Researcher: The target is bacterial phosphoheptose isomerase: MQISWNNYVQRISKLLTSVEVSISGGNSLSLEDGFIHWVQKTEELRNTNRTVFFIGNGASASMASHFSADLTKNAQINTKVFTDLSLLTAIGNDLGFEYVFSVPFARDVCSGDMLVVISCSGESPNVVNTIRLAQSMQEKQIFCVSLTGKHFSNTVRQLGDLNFYVPTNAYGECESCHAIILHHWMDSIQVKS

The starting minibinder is: SREAQYRQAERMARLLRDQIEQLEAEAAASGGESGDPILRENTAFVRKMLAKFEALIERLRNS

Predicted complex (target, then binder):
């Protein structure tokens, strides 16, 4: 059974309005207040010349690279990704694939930086290791934002300072909604006249 | 190379040891044994990660 294009559009619209936002300690925010909070933290980071790190796997790695470029170009924000082929294969071969993000993150992160985790499952070891390490660095006050889906109680969602949860089990729906959330955030922080 | 791998693992182990010292200082500032489950979980995670890099360092030293 194929879902019609119109029904698919309505499904995506429903998911986007059903996104659940939480902060550390488990408290909920409205979706609008979630974006306001994220934008405020991003503007503070820009004003103190700190860095936004993006991590993700598969399609979420592509989103990480894309939004890193978009923030750099259009928001005047320093960004970092760890998607270079040489870096991934060297760390993966030498140390293990579960460390491909956490090792370079630990080397580069400074106090006041932001970590954006894009992970539909919220369970991949390489993203879980990185957000757990970031949270353990309490003295650095790293602001961790996560975009998740699938299981409500996924590991990444429980660890972040601000989480956007898309209530779907379908990767395509989750990835599409994550991209729209990221674009709305980017549009809200861009530097223009 | 194996020498580069050894140096990277040692650098990471040093970072993790420094992080453990910071976490222990935070626990001491909170009045000794922390009842804070988040602080305990963070410390356990970093110790587990350090143990993996220490084992890697030992394997590289001995092979």
């Amino acid at each position: 059974m194929q879902i019609s294009w119109n029904n698919y559009v309505q499904r995506i619209s429903k998911l986007l309005t059903s996104v659940e936002v939480s902060i550390s300690g488990g408290n909920s925010l409205s979706l609008e207040d979630g974006f306001i909070h994220w934008v405020q933290k991003t503007e503070e980071l820009r004003n103190t010349n700190r860095t936004v790190f993006f991590i993700g796997n598969g399609a979420s790695a592509s989103m990480a690279s894309h939004f890193s470029a978009d923030l750099t170009k259009n928001a005047q924000i320093n960004t970092k990704v760890f998607t270079d082929l040489s870096l991934l294969t060297a760390i993966g071969n030498d140390l293990g694939f579960e460390y491909v993000f956490s090792v370079p993150f630990a080397r580069d992160v400074c106090s006041g930086d932001m970590l954006v985790v894009i992970s539909c499952s919220g369970e991949s070891p390489n993203v879980v290791n990185t957000i757990r390490l970031a949270q353990s660095m309490q003295e650095k006050q790293i602001f961790c934002v996560s975009l998740t889906g699938k299981h409500f109680s996924n590991t990444v969602r429980q660890l972040g300072d601000l989480n956007f949860y898309v209530p779907t089990n379908a990767y395509g729906e989750c990835e599409s909604c994550h991209a729209i959330i990221l674009h709305h955030w980017m549009d809200s922080i861009q530097v223009k006249s | 190379s194996r020498e580069a791998q050894y140096r990277q693992a040692e650098r990471m182990a040093r970072l993790l040891r420094d992080q453990i010292e910071q976490l222990e200082a935070e626990a001491a500032a909170s009045g000794g044994e922390s009842g804070d489950p988040i602080l305990r979980e963070n410390t356990a995670f970093v110790r587990k990660m350090l143990a993996k890099f220490e084992a890697l360092i030992e394997r590289l030293r001995n092979s």

Modeller: Every structure and binding effect here is computed rather than measured.

Researcher: The first step is Q19->R. Q19, on the binder's first helix, hydrogen-bonds to the backbone of target S136 and rests against M137.

Modeller: Predicted affinity is about the same, so the starting design remains the parent, the one we build on. Arginine keeps those contacts, leans on S136 and forms a salt bridge with target E139, which may be too exposed to add much.

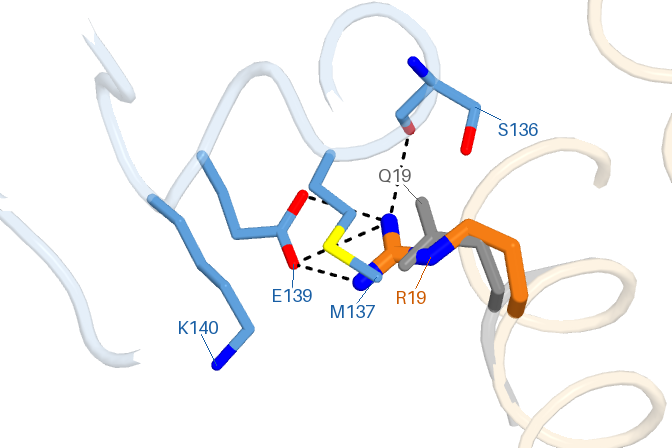
Q19->R near target S136, M137 and E139, with the old side chain gray, the new one orange and target residues blue. Here and below, any dashes link polar atoms that lie close in one sampled model; only those that persist from model to model count as bonds in the text.

Researcher: What about Q19->K with E26->L? Binder E26 sits near the like-charged target E139.

Modeller: The pair is computed to be very unfavorable and is dropped. The binder has no reliable placement. Any relief of charge repulsion seems outweighed, though either change could be responsible.

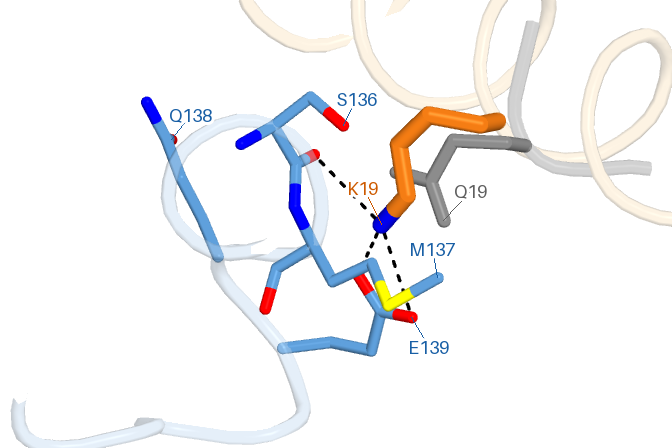
Q19->K beside target S136, M137 and E139.

Researcher: Next are L16->V and L23->F on the first helix. These leucines graze target L133 and S136, respectively.

Modeller: Predicted binding is far weaker, and the parent stays. No clear binding mode emerges. Valine suits helices less well and phenylalanine needs more room, so either might disturb the fit.

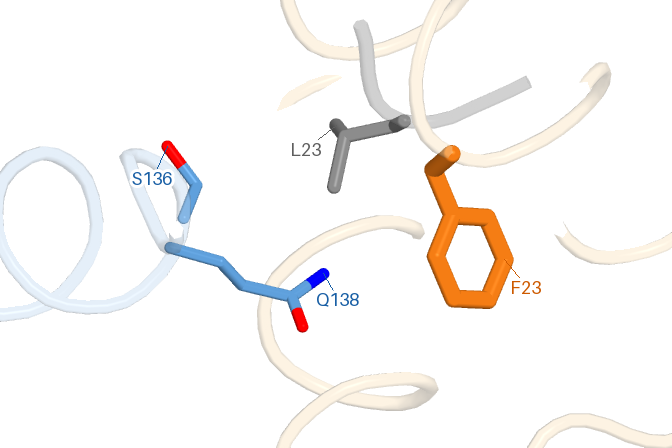
L23->F near target S136 and Q138.

Researcher: And V46->T, on the binder's second helix? The valine only brushes target S136.

Modeller: That design is much less likely to bind, by the model, so valine stays. The complex becomes uncertain. Since threonine is about the same size, its hydroxyl is probably unwelcome in a nonpolar spot.

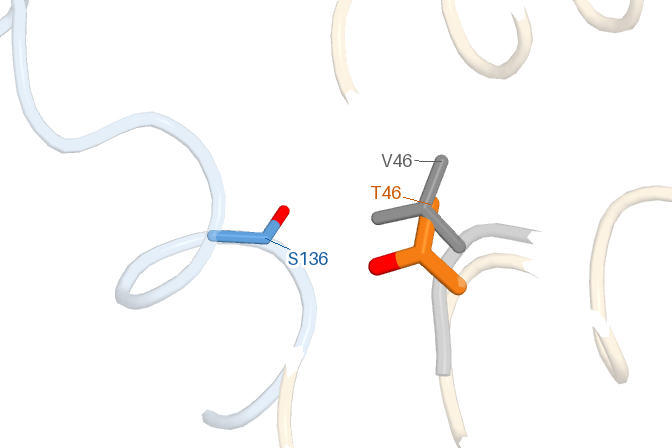
V46->T next to target S136.

Researcher: Further along that helix, F53 lies against target L95 and Y99. What does F53->I do?

Modeller: Predicted affinity is lower, and we keep phenylalanine. Isoleucine reaches L95 but not Y99. Binder M49 gains contacts, while binder Q5 loses target D94. The ring's reach seems useful on this hydrophobic patch.

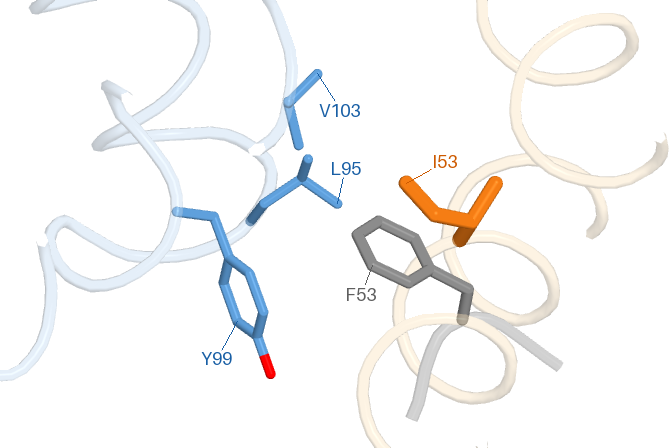
F53->I among target L95, Y99 and V103.

Researcher: Suppose both positions change, with V46->H near target S136 and F53->V near L95 and Y99.

Modeller: The modelled interaction gets much weaker, so neither carries forward. There is no dependable structure to inspect. Polarity at 46 and a smaller residue at 53 echo the previous two steps, and both may contribute.

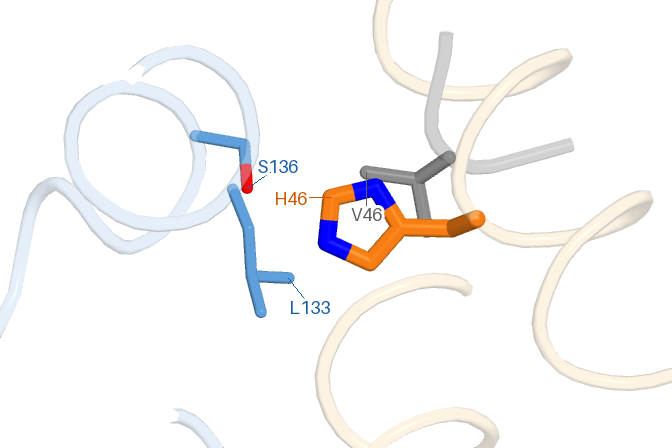
V46->H beside target L133 and S136.

Researcher: How about F45->Y with F53->W? Binder F45 sits against target N129, R132 and L133.

Modeller: Predicted affinity is far lower, and both phenylalanines remain. The binder finds no convincing position. Being aromatic is apparently not enough: the added hydroxyl, the larger ring or both may fit poorly.

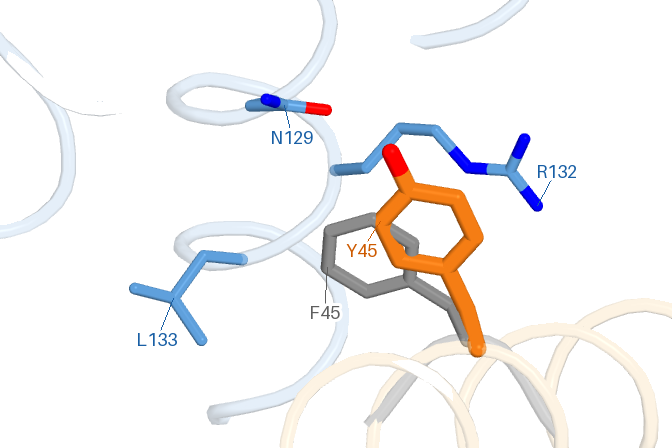
F45->Y laid onto the parent's pose, near target N129, R132 and L133.

Researcher: On the first helix, Q8 makes only glancing contact with target L95. What happens with Q8->E?

Modeller: Predicted binding is stronger, and this becomes the parent. Glutamate lies against target R107 and forms a salt bridge with it. R107 starts out near the binder's own R11, so an acid plausibly eases that repulsion too. Elsewhere, binder N42 moves from target S136 to hydrogen-bond with R132, binder F45 gains target Y99, and binder Q5 loses target D94.

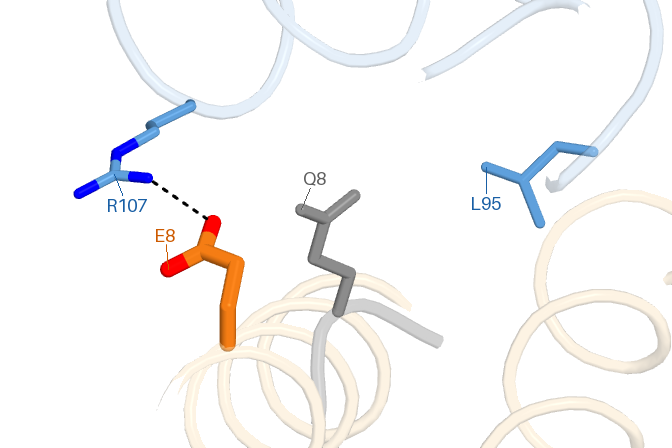
Q8->E with target L95 and R107.

Researcher: Then comes Q19->Y, replacing the glutamine that contacts target M137 and the S136 backbone.

Modeller: It is computed to be strongly unfavorable, so the parent stands. Tyrosine rests on target M137 and K140, and binder E26 gains a hydrogen bond to target Q138. The backbone bond to S136 is gone, though, and the new hydroxyl may lack a compensating partner.

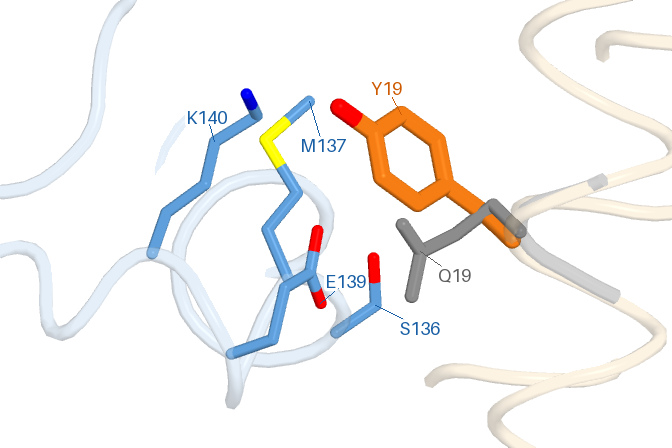
Q19->Y near target S136, M137 and K140.

Researcher: And Q19->Y together with L15->M? Binder L15, a helical turn away, lightly touches target A106 and M137.

Modeller: The modelled interaction gets stronger, and both changes join E8 in the parent. M15 and Y19 both contact target M137, and Y19 now hydrogen-bonds to target E139. Binder E26 and N42 bond to target Q138 and Q135, respectively, and binder I38 meets target L159. Only methionine distinguishes this from the previous step, so its flexibility may let the ring settle differently. Its effect without tyrosine is unknown.

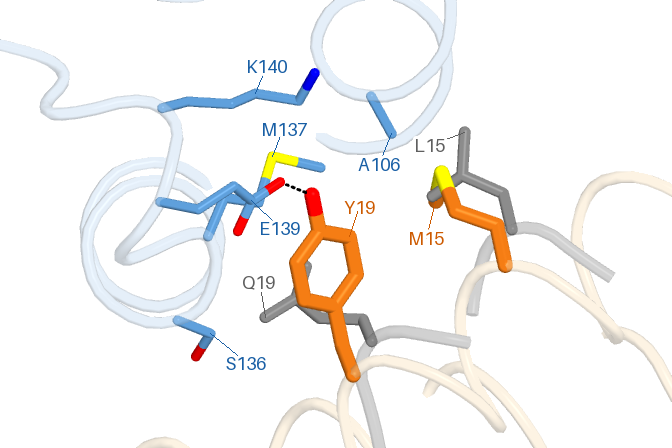
Q19->Y and L15->M with target A106, M137 and E139.

Researcher: K52, on the second helix, leans on target Y99. How does K52->R fare?

Modeller: It is less likely to bind, by the model, and lysine stays. Arginine keeps Y99, touches target L95 and hydrogen-bonds to its backbone, but binder I38 and N42 lose target L159 and Q135. A gain at one end of the helix may pull the other end away.

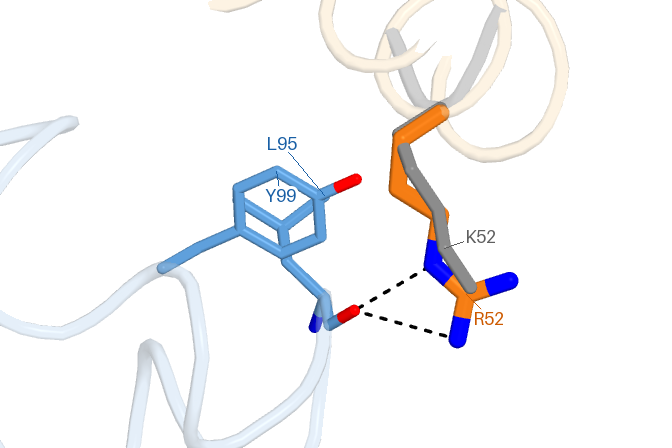
K52->R beside target L95 and Y99.

Researcher: What about M49->F? Binder M49 nestles among target Y99, V103 and L133.

Modeller: Predicted binding is much weaker, so methionine is retained. No trustworthy arrangement appears. A rigid ring may not fit where a flexible chain does.

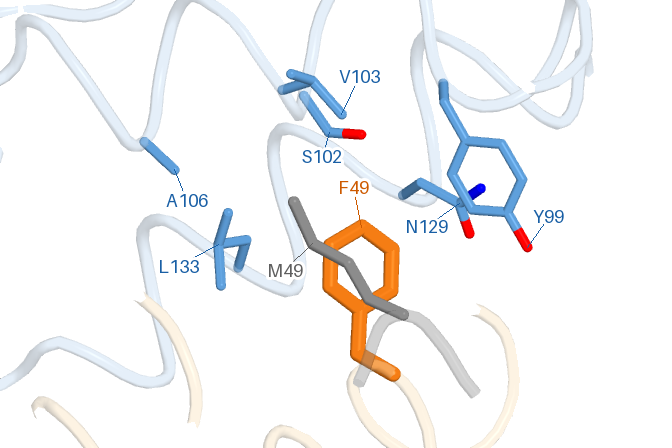
M49->F among target Y99, V103 and L133.

Researcher: Now take E26->Q with E41->Y. Binder E26 hydrogen-bonds to target Q138, and binder E41 forms a salt bridge with target R132.

Modeller: Together they give far lower predicted affinity, and both glutamates stay. The binder's placement is unresolved. Tyrosine cannot replace the charge pairing with R132, a plausible cost, but the two changes are not separated.

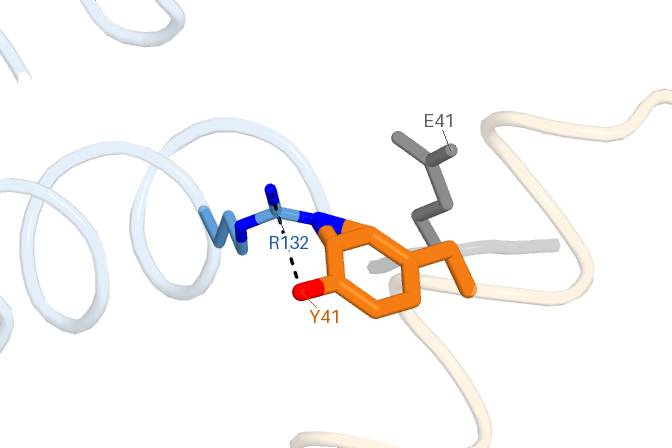
E41->Y next to target R132.

Researcher: Binder L23 now rests against target S136. What follows from L23->R?

Modeller: By the model, the design is far less likely to bind, and we keep leucine. With no well-defined complex, I can only infer that a long, charged side chain suits this close-fitting spot poorly.

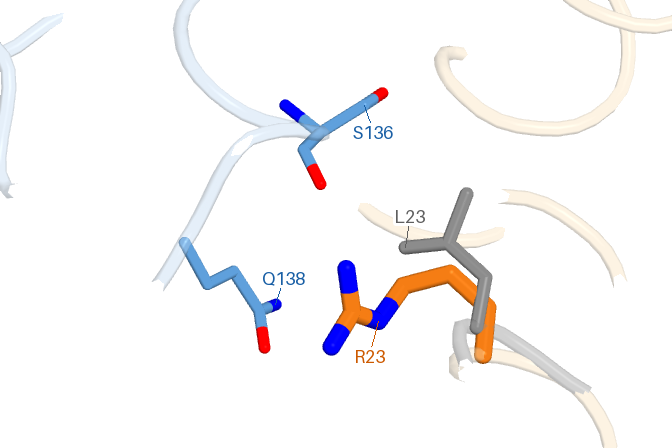
L23->R laid onto the parent's pose, near target S136 and Q138.

Researcher: And V46->L? In this parent, the valine skims target L133 and S136.

Modeller: This change is computed to be favorable and enters the parent. Leucine sits against S136, binder M15 gains target A106, and binder M49 loses target L133. Unlike threonine or histidine, leucine is nonpolar, and it probably helps by reaching further than valine and favoring the helix.

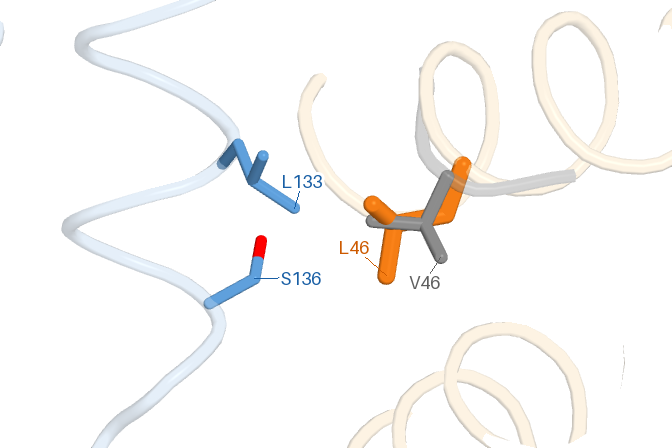
V46->L beside target L133 and S136.

Researcher: What of E41->H with N42->D? Binder E41 pairs with target R132, while binder N42 hydrogen-bonds to target R132 and Q135.

Modeller: The modelled interaction gets weaker, so neither is kept. D42 takes over the salt bridge, but H41 has no lasting target contact and the Q135 bond disappears. Binder F45 trades target Y99 and N129 for L133, and binder L46 loses target S136. Moving the charge may shift the helix, though neither change is isolated.

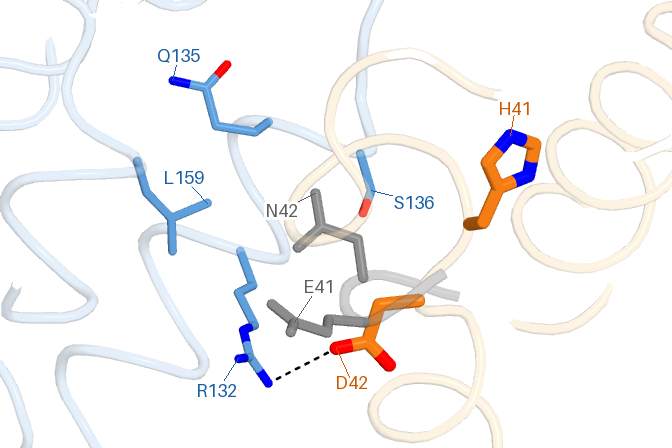
N42->D and E41->H near target R132, Q135 and S136.

Researcher: With L46 in place, binder M49 touches target Y99 and V103. What does M49->F do here?

Modeller: Predicted affinity is again much lower, and the parent is unchanged. The ring contacts target Y99, S102 and V103, while binder F45 gains target L133 and binder M15 loses target A106. Those contacts don't explain so large a drop.

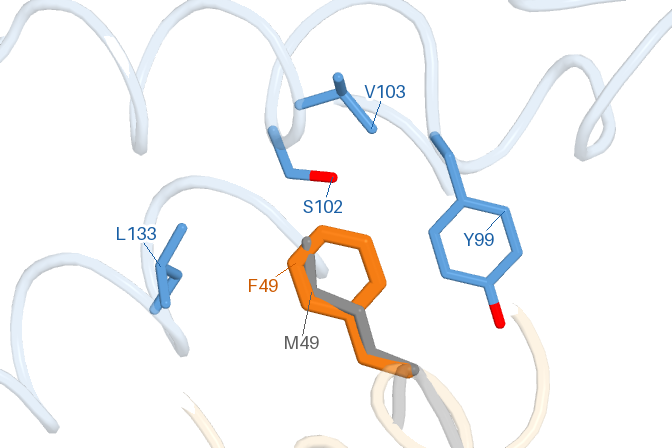
M49->F with target Y99, S102 and V103.

Researcher: Which design is best overall?

Modeller: The one carrying Q8->E, L15->M, Q19->Y and V46->L. Its predicted binding is far stronger than the starting design's, and its interface is modelled with confidence. Its sequence is: SREAQYREAERMARMLRDYIEQLEAEAAASGGESGDPILRENTAFLRKMLAKFEALIERLRNS

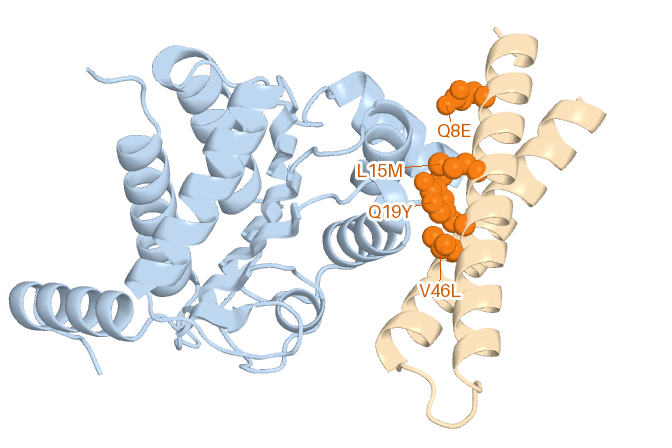
The whole final complex, with the target pale blue, the binder pale orange and side chains that differ from the start as orange spheres.

Researcher: So what does this target want from a binder?

Modeller: The predictions favor two helices presenting a hydrophobic face, with acids placed to meet the target's arginines. On the first helix, that means E8 for target R107, methionines at 12 and 15 over target A106 and M137, and E26 for target Q138. Y19, bonding to target E139, is favored with methionine at 15 but not with leucine.

On the second helix, they favor acidic E41 and neutral, polar N42 around target R132 and Q135, and nonpolar L46 against target S136. Phenylalanines at 45 and 53, with flexible M49 between them, cover the target's L95, Y99 and V103 patch, flanked by binder I38, K52 and L56.

They disfavor polarity at binder position 46, phenylalanine at 49, a smaller branched residue at 53, and arginine at 23 or 52. A new hydrogen bond or salt bridge does not by itself raise predicted affinity, so each needs judging alongside the rest of the interface.